# Fitting an antibody to a helix and loop on a DUF4160 protein

The target, a DUF4160 domain-containing protein from Alphaproteobacteria, presents a chemically mixed site. A helical stretch sets proline and aromatic rings beside an arginine and several polar side chains, while a neighbouring loop offers acidic groups and backbone hydrogen-bonding partners. A binder has to cover the nonpolar surface without stranding the polar groups around it.

Target sequence: MPTVAWILGYAIVFFFEDHAPPHFHVRGKGVEAKFDLAELTLVEIKGQLRPAEIRAIRDWARRHLPALYRAWNMVQDGETPPRIGG

Starting antibody Fv: VH: EVQLVESGGDLVKPGGSLKLSCAASRFTLSKYTMSWVRQTPDKRLEWVATIKPKRGATYYPDSVKGRFTISRDNAKNTLYLQMSSLRSEDTAMYYCARSKNGLFDYWGQGTSVTVSS VL: DVVMTQTPLSLPVSLGDQASISCRSSQSLLYSADDSELHWYLQKPGQSPKVLMYKASNRFSGVSDRFSGSGSGTDFTLKISRVEAEDLGVYFCSQLLMHPPTFGAGTKLELK

Modelled complex:
Amino acid sequence: MPTVAWILGYAIVFFFEDHAPPHFHVRGKGVEAKFDLAELTLVEIKGQLRPAEIRAIRDWARRHLPALYRAWNMVQDGETPPRIGG
Amino acid sequence: EVQLVESGGDLVKPGGSLKLSCAASRFTLSKYTMSWVRQTPDKRLEWVATIKPKRGATYYPDSVKGRFTISRDNAKNTLYLQMSSLRSEDTAMYYCARSKNGLFDYWGQGTSVTVSS
Amino acid sequence: DVVMTQTPLSLPVSLGDQASISCRSSQSLLYSADDSELHWYLQKPGQSPKVLMYKASNRFSGVSDRFSGSGSGTDFTLKISRVEAEDLGVYFCSQLLMHPPTFGAGTKLELK
Repeated sequence: MPTVAWILGYAIVFFFEDHAPPHFHVRGKGVEAKFDLAELTLVEIKGQLRPAEIRAIRDWARRHLPALYRAWNMVQDGETPPRIGG
Repeated sequence: EVQLVESGGDLVKPGGSLKLSCAASRFTLSKYTMSWVRQTPDKRLEWVATIKPKRGATYYPDSVKGRFTISRDNAKNTLYLQMSSLRSEDTAMYYCARSKNGLFDYWGQGTSVTVSS
Repeated sequence: DVVMTQTPLSLPVSLGDQASISCRSSQSLLYSADDSELHWYLQKPGQSPKVLMYKASNRFSGVSDRFSGSGSGTDFTLKISRVEAEDLGVYFCSQLLMHPPTFGAGTKLELK
């Protein structure tokens, strides 16, 4: 369950998930959220993210989109992805 | 040397079906991401199907989704592409390809599919 | 989808010429500070595509040092320092980083 980054105190995490479109998870502070990579849409959430937090996560993800796709591909191939950004 | 050998290409009528095979040798096919890529008469390359290792998640572009099914037989070390509801735009040379580290590192020689009245 | 745009589509040359082929992606392929996931394939007449360059600038095993690749992010170039007859064919750039995999339309390197 590799964590690749921390944004606003949330962990950005990738899981192995057969048959799913590329996505990442946001976990922490009682929140568990899922964002797709194709449009960076929040597709599932448990708990709440404030609109400003969603915008910050999406802006960060947009800047690192190639690295996020590589991390997804590595995890689906059973490899541990590197940390992304700061 | 890794080898990929496609077969099963033929002339078929629109609406018909065809099953392509790709025999792999000198590597275990189920441990790699495997794909079908086609080359249309205008020489453009178009990805048409992928199967992932392990549980074998499959992916297709909208142009073939619901009509094509990629599969593999691990005992025979063979990749398949079941094509149905064929259209004239499916006319192409079909290659199987292995992916490693985001790269199609080995391609077969291709098998020709023509969909024509 | 990531659109891969190659120019020129046809490149007539004389043997011994330098050749330069451009590939532009509609989204950045830069996944780390120095690495872009852009690949080049060569399809010689009557053959299937074969890997030429990977990650923009790395020659695949057995590829002549007459080939060099450059570029980062969205703009990439493949150069041939001295064209030989064995270099003739169609050159494709591609990316598999972002789903779905996509290819450029190809650049046909052919004799004048």

Every structure and binding effect described here is a computed prediction, and none has been measured. Numbering runs sequentially along each chain. Antibody residues carry a VH or VL label, and unlabelled residues belong to the target. Each trial edits the parent, meaning the best design so far.

At the start, VL L97 and VL M98 in CDR-L3 lie against P66 and Y69 on the helix. R70 meets VL Y31 and VL L97 and forms a salt bridge with VL E37, although the like-charged VL K55 is also close. At the loop, VH R55 pairs with D18.

## The VL loops along the helix

Trial 1 combines VL L29→F and VL L97→F. Per the model, the pair probably lowers affinity by a large margin. In the parent, VL L29 only grazes P66, whereas VL L97 sits against P66, Y69 and R70 and hydrogen-bonds to N73 through its backbone. The variant has no reliable pose. A rigid ring may fit poorly where leucine nestles among the helix side chains, but either edit could be responsible. The starting design remains the parent.

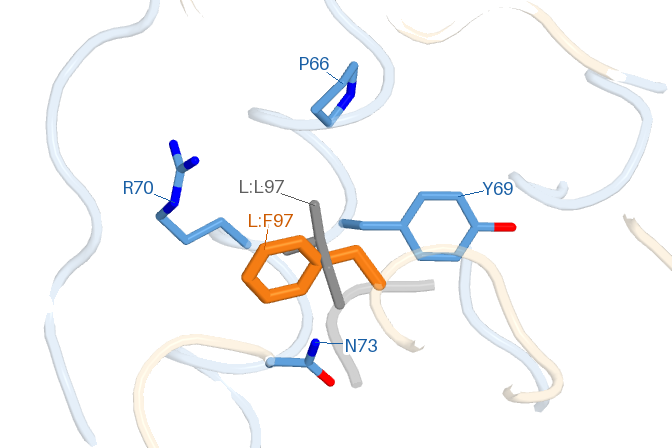
VL L97→F beside P66, Y69, R70 and N73, with the old side chain gray, the new one orange and target residues blue. Dashes in these pictures mark polar contacts in a single prediction; a bond that most other predictions lack is treated as absent in the text.

Trial 2 makes VL L29→Y and VL L96→S. Scored against the target, this variant shows a large predicted loss in affinity. Both leucines are marginal to the interface, VL L29 near P66 and VL L96 near N73, yet the model can no longer place the antibody with confidence. Contacts do not explain this. Both trials so far put a ring at VL 29, which may disturb the shape of CDR-L1. The edits are dropped.

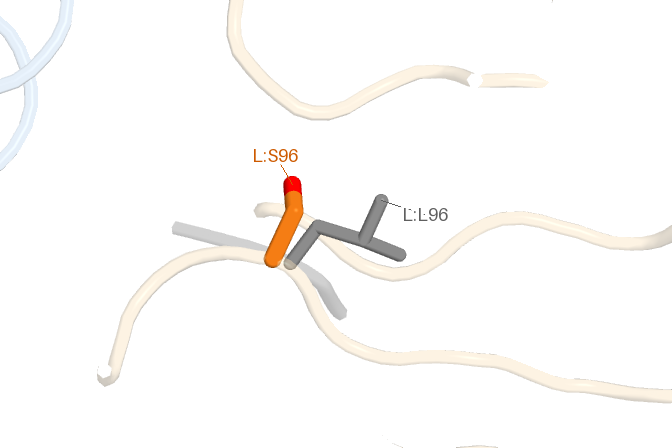
VL L96→S, with no target residue near enough to draw.

## The acidic loop and the middle of the helix

Trial 3 pairs VH R55→K with VL S28→W. Following these edits, predicted binding is reduced. VH R55 forms the parent's salt bridge to D18, and VL S28 just brushes P66. Lysine keeps the charge but lacks arginine's broad hydrogen-bonding head, while tryptophan adds considerable bulk at the rim. With no dependable pose, these possibilities cannot be separated, and the parent stands.

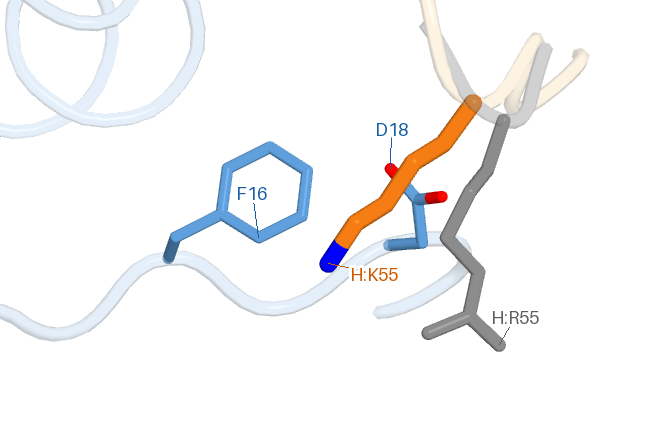
VH R55→K near F16 and D18, with the variant overlaid on the earlier design's pose.

Trial 4 tests VH G102→I alone. This CDR-H3 change increases the antibody's predicted affinity. Glycine makes no persistent contact, whereas isoleucine rests against R70 and N73. Even polar residues have carbon-rich stems that a branched hydrocarbon can cover, which probably accounts for part of the gain. Other contacts appear too: VH K52 meets W72 and hydrogen-bonds to N73, and VL Y31 reaches A67. This variant becomes the parent.

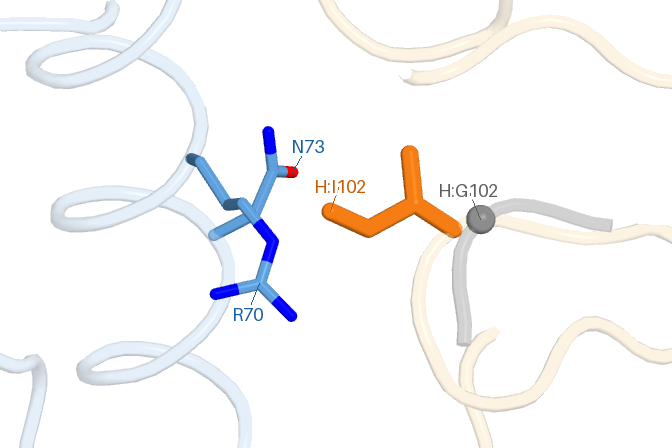
VH G102→I next to R70 and N73.

Trial 5 introduces VH R55→N and VL Y31→T. Carrying both, the antibody is predicted to bind better than the parent. VH N55 trades arginine's packing and salt bridge with D18 for hydrogen bonds to D18 and the backbone of E17. VL T31 touches P66, A67 and R70, just as the larger tyrosine does. Neither edit can be credited alone, but the result suggests that a short neutral amide can serve this acidic loop. Both edits are carried forward.

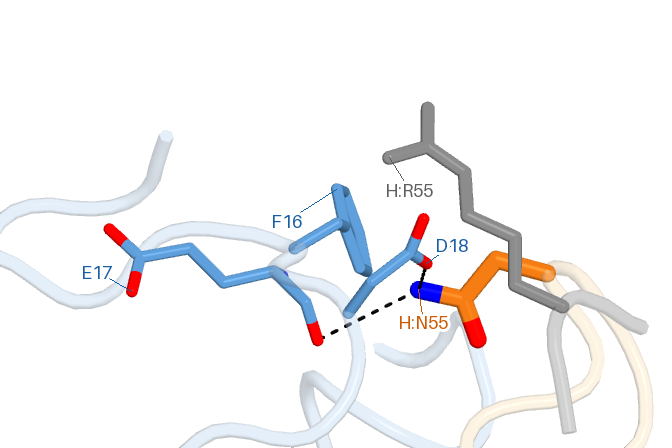
VH R55→N beside F16, E17 and D18.

Trial 6 makes VH T33→S and VH I102→Y. The model indicates that these edits probably lower affinity. VH Y102 keeps contact with R70 and N73, extends to M74 and hydrogen-bonds to the backbones of R70 and M74. However, VH S33 loses threonine's hydrogen bond to D77. VH Y59 also loses its contact with W72 and its bond to the A20 backbone, now merely resting on A20. New contacts from VH K54 to E17 and from VL T31 to R70 apparently do not compensate. The parent is retained.

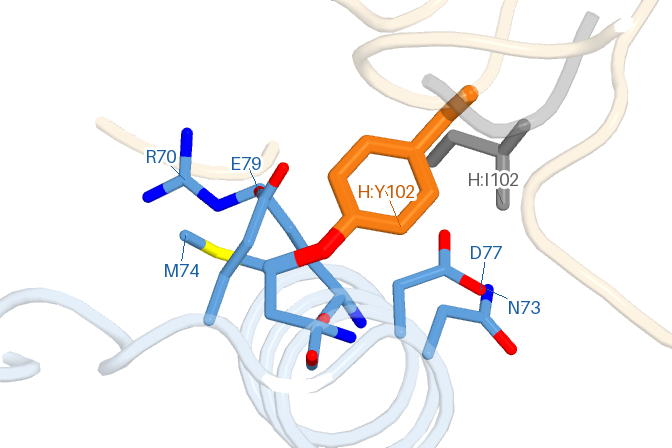
VH I102→Y among R70, N73, M74, D77 and E79.

## The rim of the site

Trial 7 combines VL S28→R and VL L29→K. Against the target, the variant registers a large loss in computed affinity. Both original residues skim P66. VL R28 finds no lasting partner, and VL K29 only grazes R62 and P66. Meanwhile VL T31 comes away from P66 and R70, and VH Y59 from W72. Added positive charge near the target's arginines may be unfavorable, or losing the leucine may unsettle CDR-L1, as suspected earlier. Neither edit is kept.

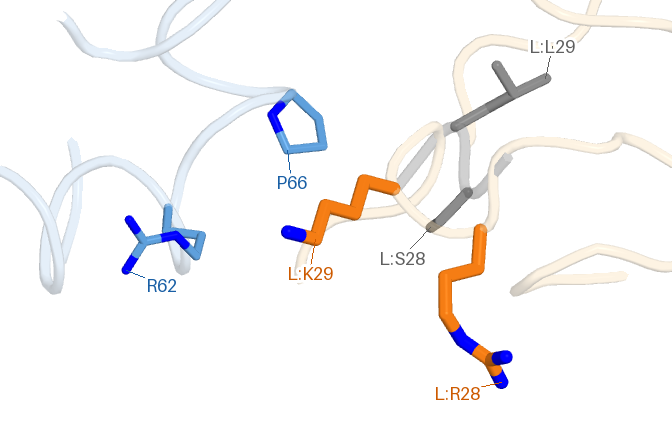
VL S28→R and VL L29→K near R62 and P66, with the old binder overlaid on the new pose.

Trial 8 tests VH P53→D alone. After this edit, predicted binding is sharply reduced. The proline makes only glancing contact with Q76 and D77, and the variant yields no trustworthy pose. Aspartate would bring a negative charge close to D77, and it also removes a ring that restrains the CDR-H2 backbone. Either effect could explain the loss, so light contact is no assurance that a position is free to change. The proline stays.

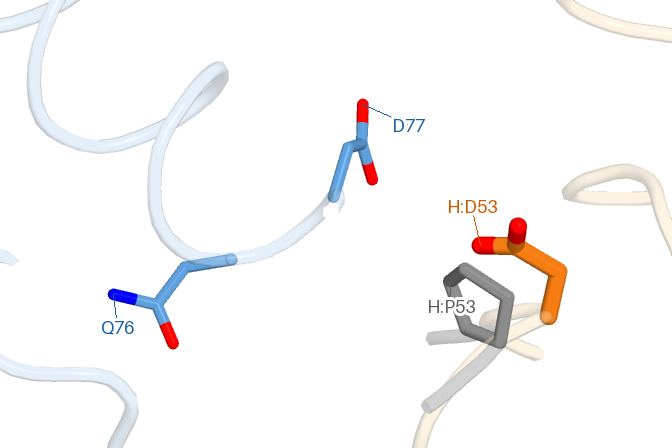
VH P53→D near Q76 and D77.

## CDR-L3 and CDR-H2 around the aromatic patch

Trial 9 makes VL M98→L and VL H99→V. Together these changes greatly decrease predicted affinity. In the parent, VL M98 covers P66 and Y69 while VL H99 leans on P22. The variant has no well-defined placement. Both replacements are hydrophobic but shorter and branched, so they may fail to reach or match the same surfaces. The parent is unchanged.

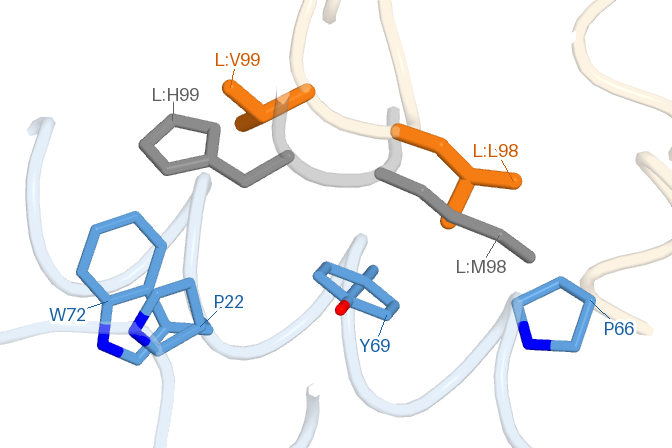
VL M98→L and VL H99→V with P22, P66, Y69 and W72.

Trial 10 pairs VH T58→S with VL K55→M. Relative to the parent, this antibody is impaired in modelled binding. Methionine removes the like charge beside R70, which ought to help, but makes no stable contact of its own. At VH 58, the backbone hydrogen bond to H19 disappears. Serine has the same backbone groups, so threonine may help to hold the strand in position. The individual effects remain unresolved, and both edits are discarded.

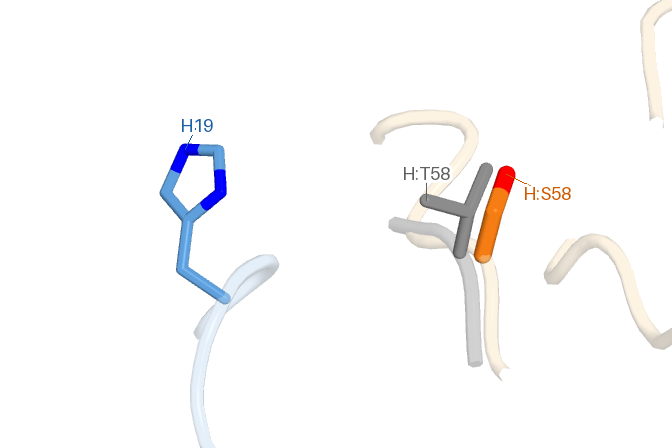
VH T58→S beside H19.

Trial 11 combines VH K52→T and VL M98→L. According to the model, affinity probably falls steeply. The long VH K52 side chain lies along W72 and Q76 in the parent, a span that threonine is unlikely to match, and VL M98 again gives up its place on P66 and Y69. No convincing pose emerges. Leucine at VL 98 now features in two large losses, though never alone. The parent stays.

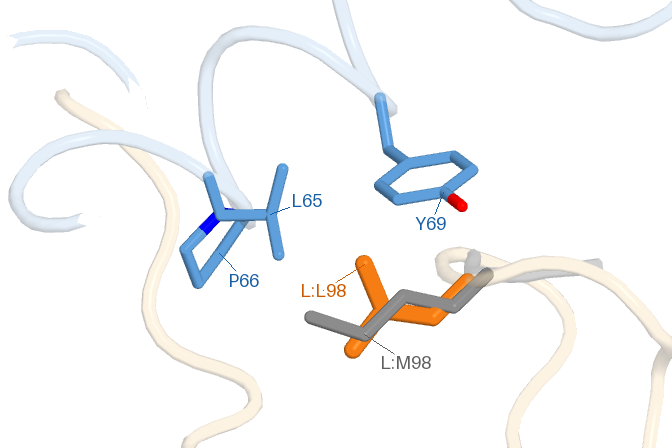
VL M98→L near L65, P66 and Y69, with the variant overlaid on the earlier design's pose.

Trial 12 makes VL M98→F and VL H99→L. Scored against the target, the variant shows a predicted gain in affinity. VL F98 keeps P66 and Y69 and also reaches L65, while VL L99 preserves the contact with P22. A flat phenyl ring plausibly suits this patch of leucine, proline and tyrosine, and leucine gives P22 a wholly nonpolar neighbour. Compared with trial 9, the result suggests that shape matters as well as hydrophobicity. The pair enters the parent together.

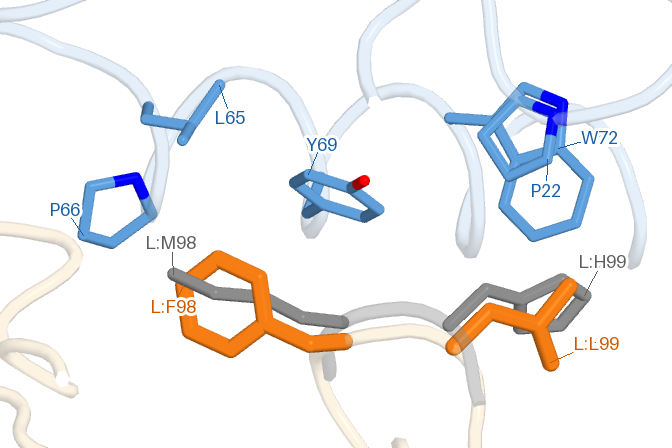
VL M98→F and VL H99→L with P22, L65, P66, Y69 and W72.

## Around R70 and the helix flanks

Trial 13 tests VL S32→T alone. With this edit, predicted binding is essentially unaltered. Serine and threonine both make only slight contact with R70, so the extra methyl group seems to find nothing useful to cover. The parent keeps its serine.

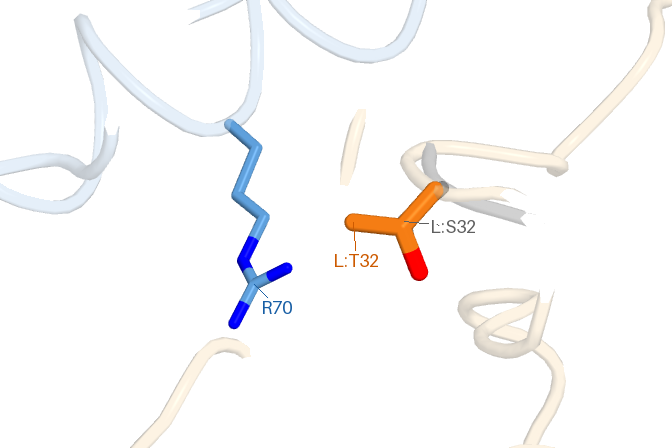
VL S32→T near R70.

Trial 14 combines VH P53→S and VL F98→W. These changes decrease the antibody's computed affinity severely, and the pose becomes uncertain. Tryptophan may be too large for the place phenylalanine occupies on L65, P66 and Y69. At the edge of Q76 and D77, serine removes the proline without adding charge. Together with trial 8, this hints that the proline's rigidity matters, although the tryptophan prevents a clean comparison. Both edits are set aside.

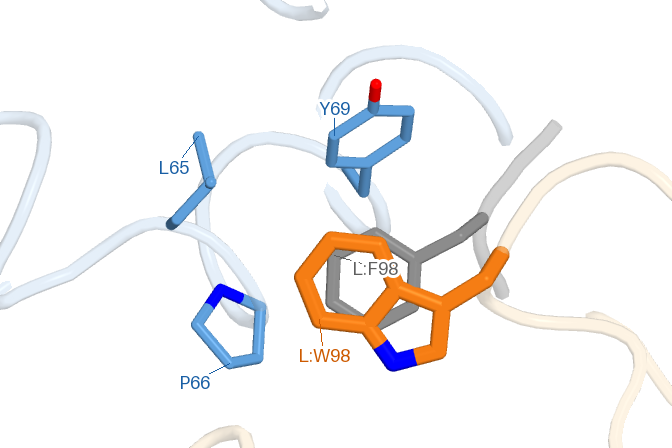
VL F98→W beside L65, P66 and Y69.

Trial 15 introduces VH T33→K, VL E37→F and VL F98→I. Carrying all three, the antibody is predicted to bind less well than the parent. VH K33 hydrogen-bonds to N73 in place of threonine's partner, D77. VL F37 lies against R70, which the glutamate scarcely touches in this parent, but removes a complementary charge. VL I98 retains Y69 and loses L65 and P66. Reduced coverage of that patch is a plausible contributor, though it is not isolated. The parent holds.

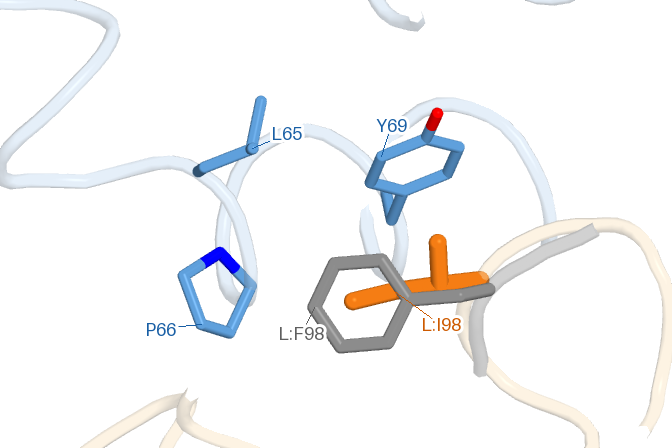
VL F98→I with L65, P66 and Y69.

Trial 16 makes VH T33→H, VH K52→F and VH N55→Q. Per the model, the set probably lowers affinity. Locally, little seems lost: VH H33 still bonds to D77, and VH F52 touches W72 as well as Q76. VH Q55 keeps the bond that asparagine now makes to the D18 backbone, while its packing moves from H19 to D18. Farther away, VH I102 loses R70 and VL T31 loses A67. The bulkier residues may shift the antibody off the helix. None is adopted.

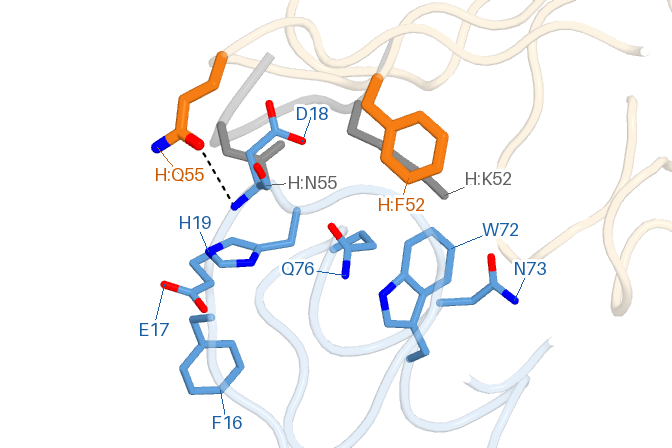
VH K52→F and VH N55→Q among F16, E17, D18, H19, W72, N73 and Q76.

Trial 17 combines VH F104→M, VL S32→T and VL L96→E. Against the target, the variant shows a gain in predicted affinity. Neither side chain at VH 104 makes a steady target contact, VL T32 still grazes R70, and VL E96 only brushes N73, as leucine does. These contacts do not explain the gain. Since VL S32→T is neutral alone, the other edits or their combination probably matter, perhaps by adjusting how the loops sit. All three are kept.

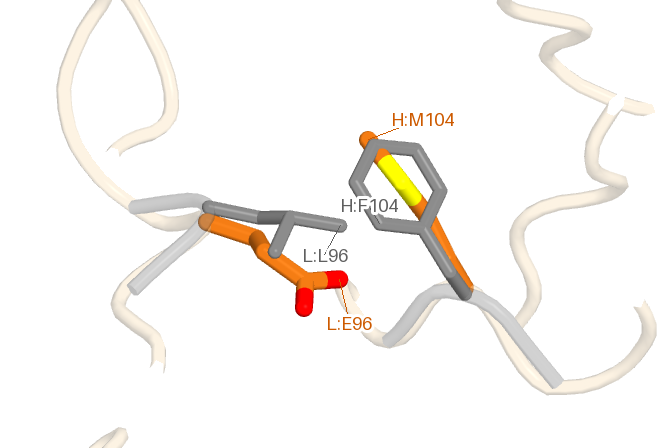
VL L96→E and VH F104→M, with no target residue near enough to draw.

## What the target asks of a binder

The trial 17 variant is the best design overall, with a confidently modelled interface and much better predicted binding than the start. It carries VH R55→N, G102→I and F104→M, along with VL Y31→T, S32→T, L96→E, M98→F and H99→L.

Final sequence: VH: EVQLVESGGDLVKPGGSLKLSCAASRFTLSKYTMSWVRQTPDKRLEWVATIKPKNGATYYPDSVKGRFTISRDNAKNTLYLQMSSLRSEDTAMYYCARSKNILMDYWGQGTSVTVSS VL: DVVMTQTPLSLPVSLGDQASISCRSSQSLLTTADDSELHWYLQKPGQSPKVLMYKASNRFSGVSDRFSGSGSGTDFTLKISRVEAEDLGVYFCSQELFLPPTFGAGTKLELK

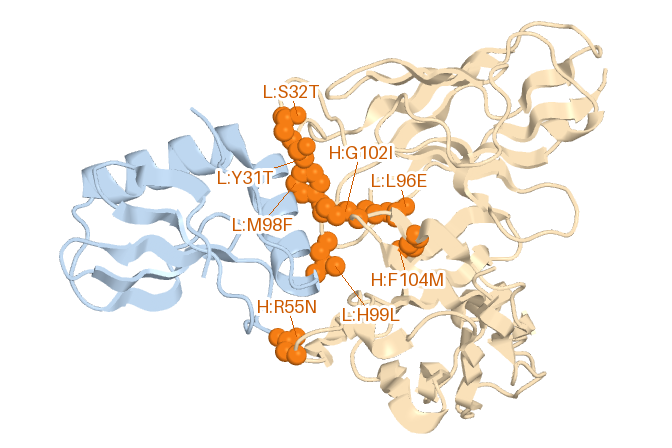
The final complex, with the target pale blue, the binder pale orange and side chains that differ from the start as orange spheres.

Along the helix, the predictions favor nonpolar side chains of the right shape. VL F98 covers L65, P66 and Y69, VL L97 lies over P66, Y69 and R70, and VH I102 meets R70 and N73. The compact VL T31 suffices at P66, A67 and R70, while VL L99 covers nearby P22. The clearest single gain comes from replacing glycine with isoleucine at VH 102.

Around that core, the favored design supplies well-placed polar groups. VL E37 forms a salt bridge with R70, VH T33 hydrogen-bonds to D77, and the long VH K52 spans W72 and Q76 while bonding to N73. At the acidic loop, neutral VH N55 and VH Y59 bond to the backbones of D18 and A20, with the tyrosine also resting on W72.

The predictions argue against aspartate at VH 53. More tentatively, because the edits come in combinations, they disfavor replacing VL L29, adding positive charge at the CDR-L1 rim, enlarging several VH contact residues at once, or putting leucine, isoleucine or tryptophan at VL 98. They favor keeping VH P53 and VL L29, which hardly touch the target but may shape the loops that do.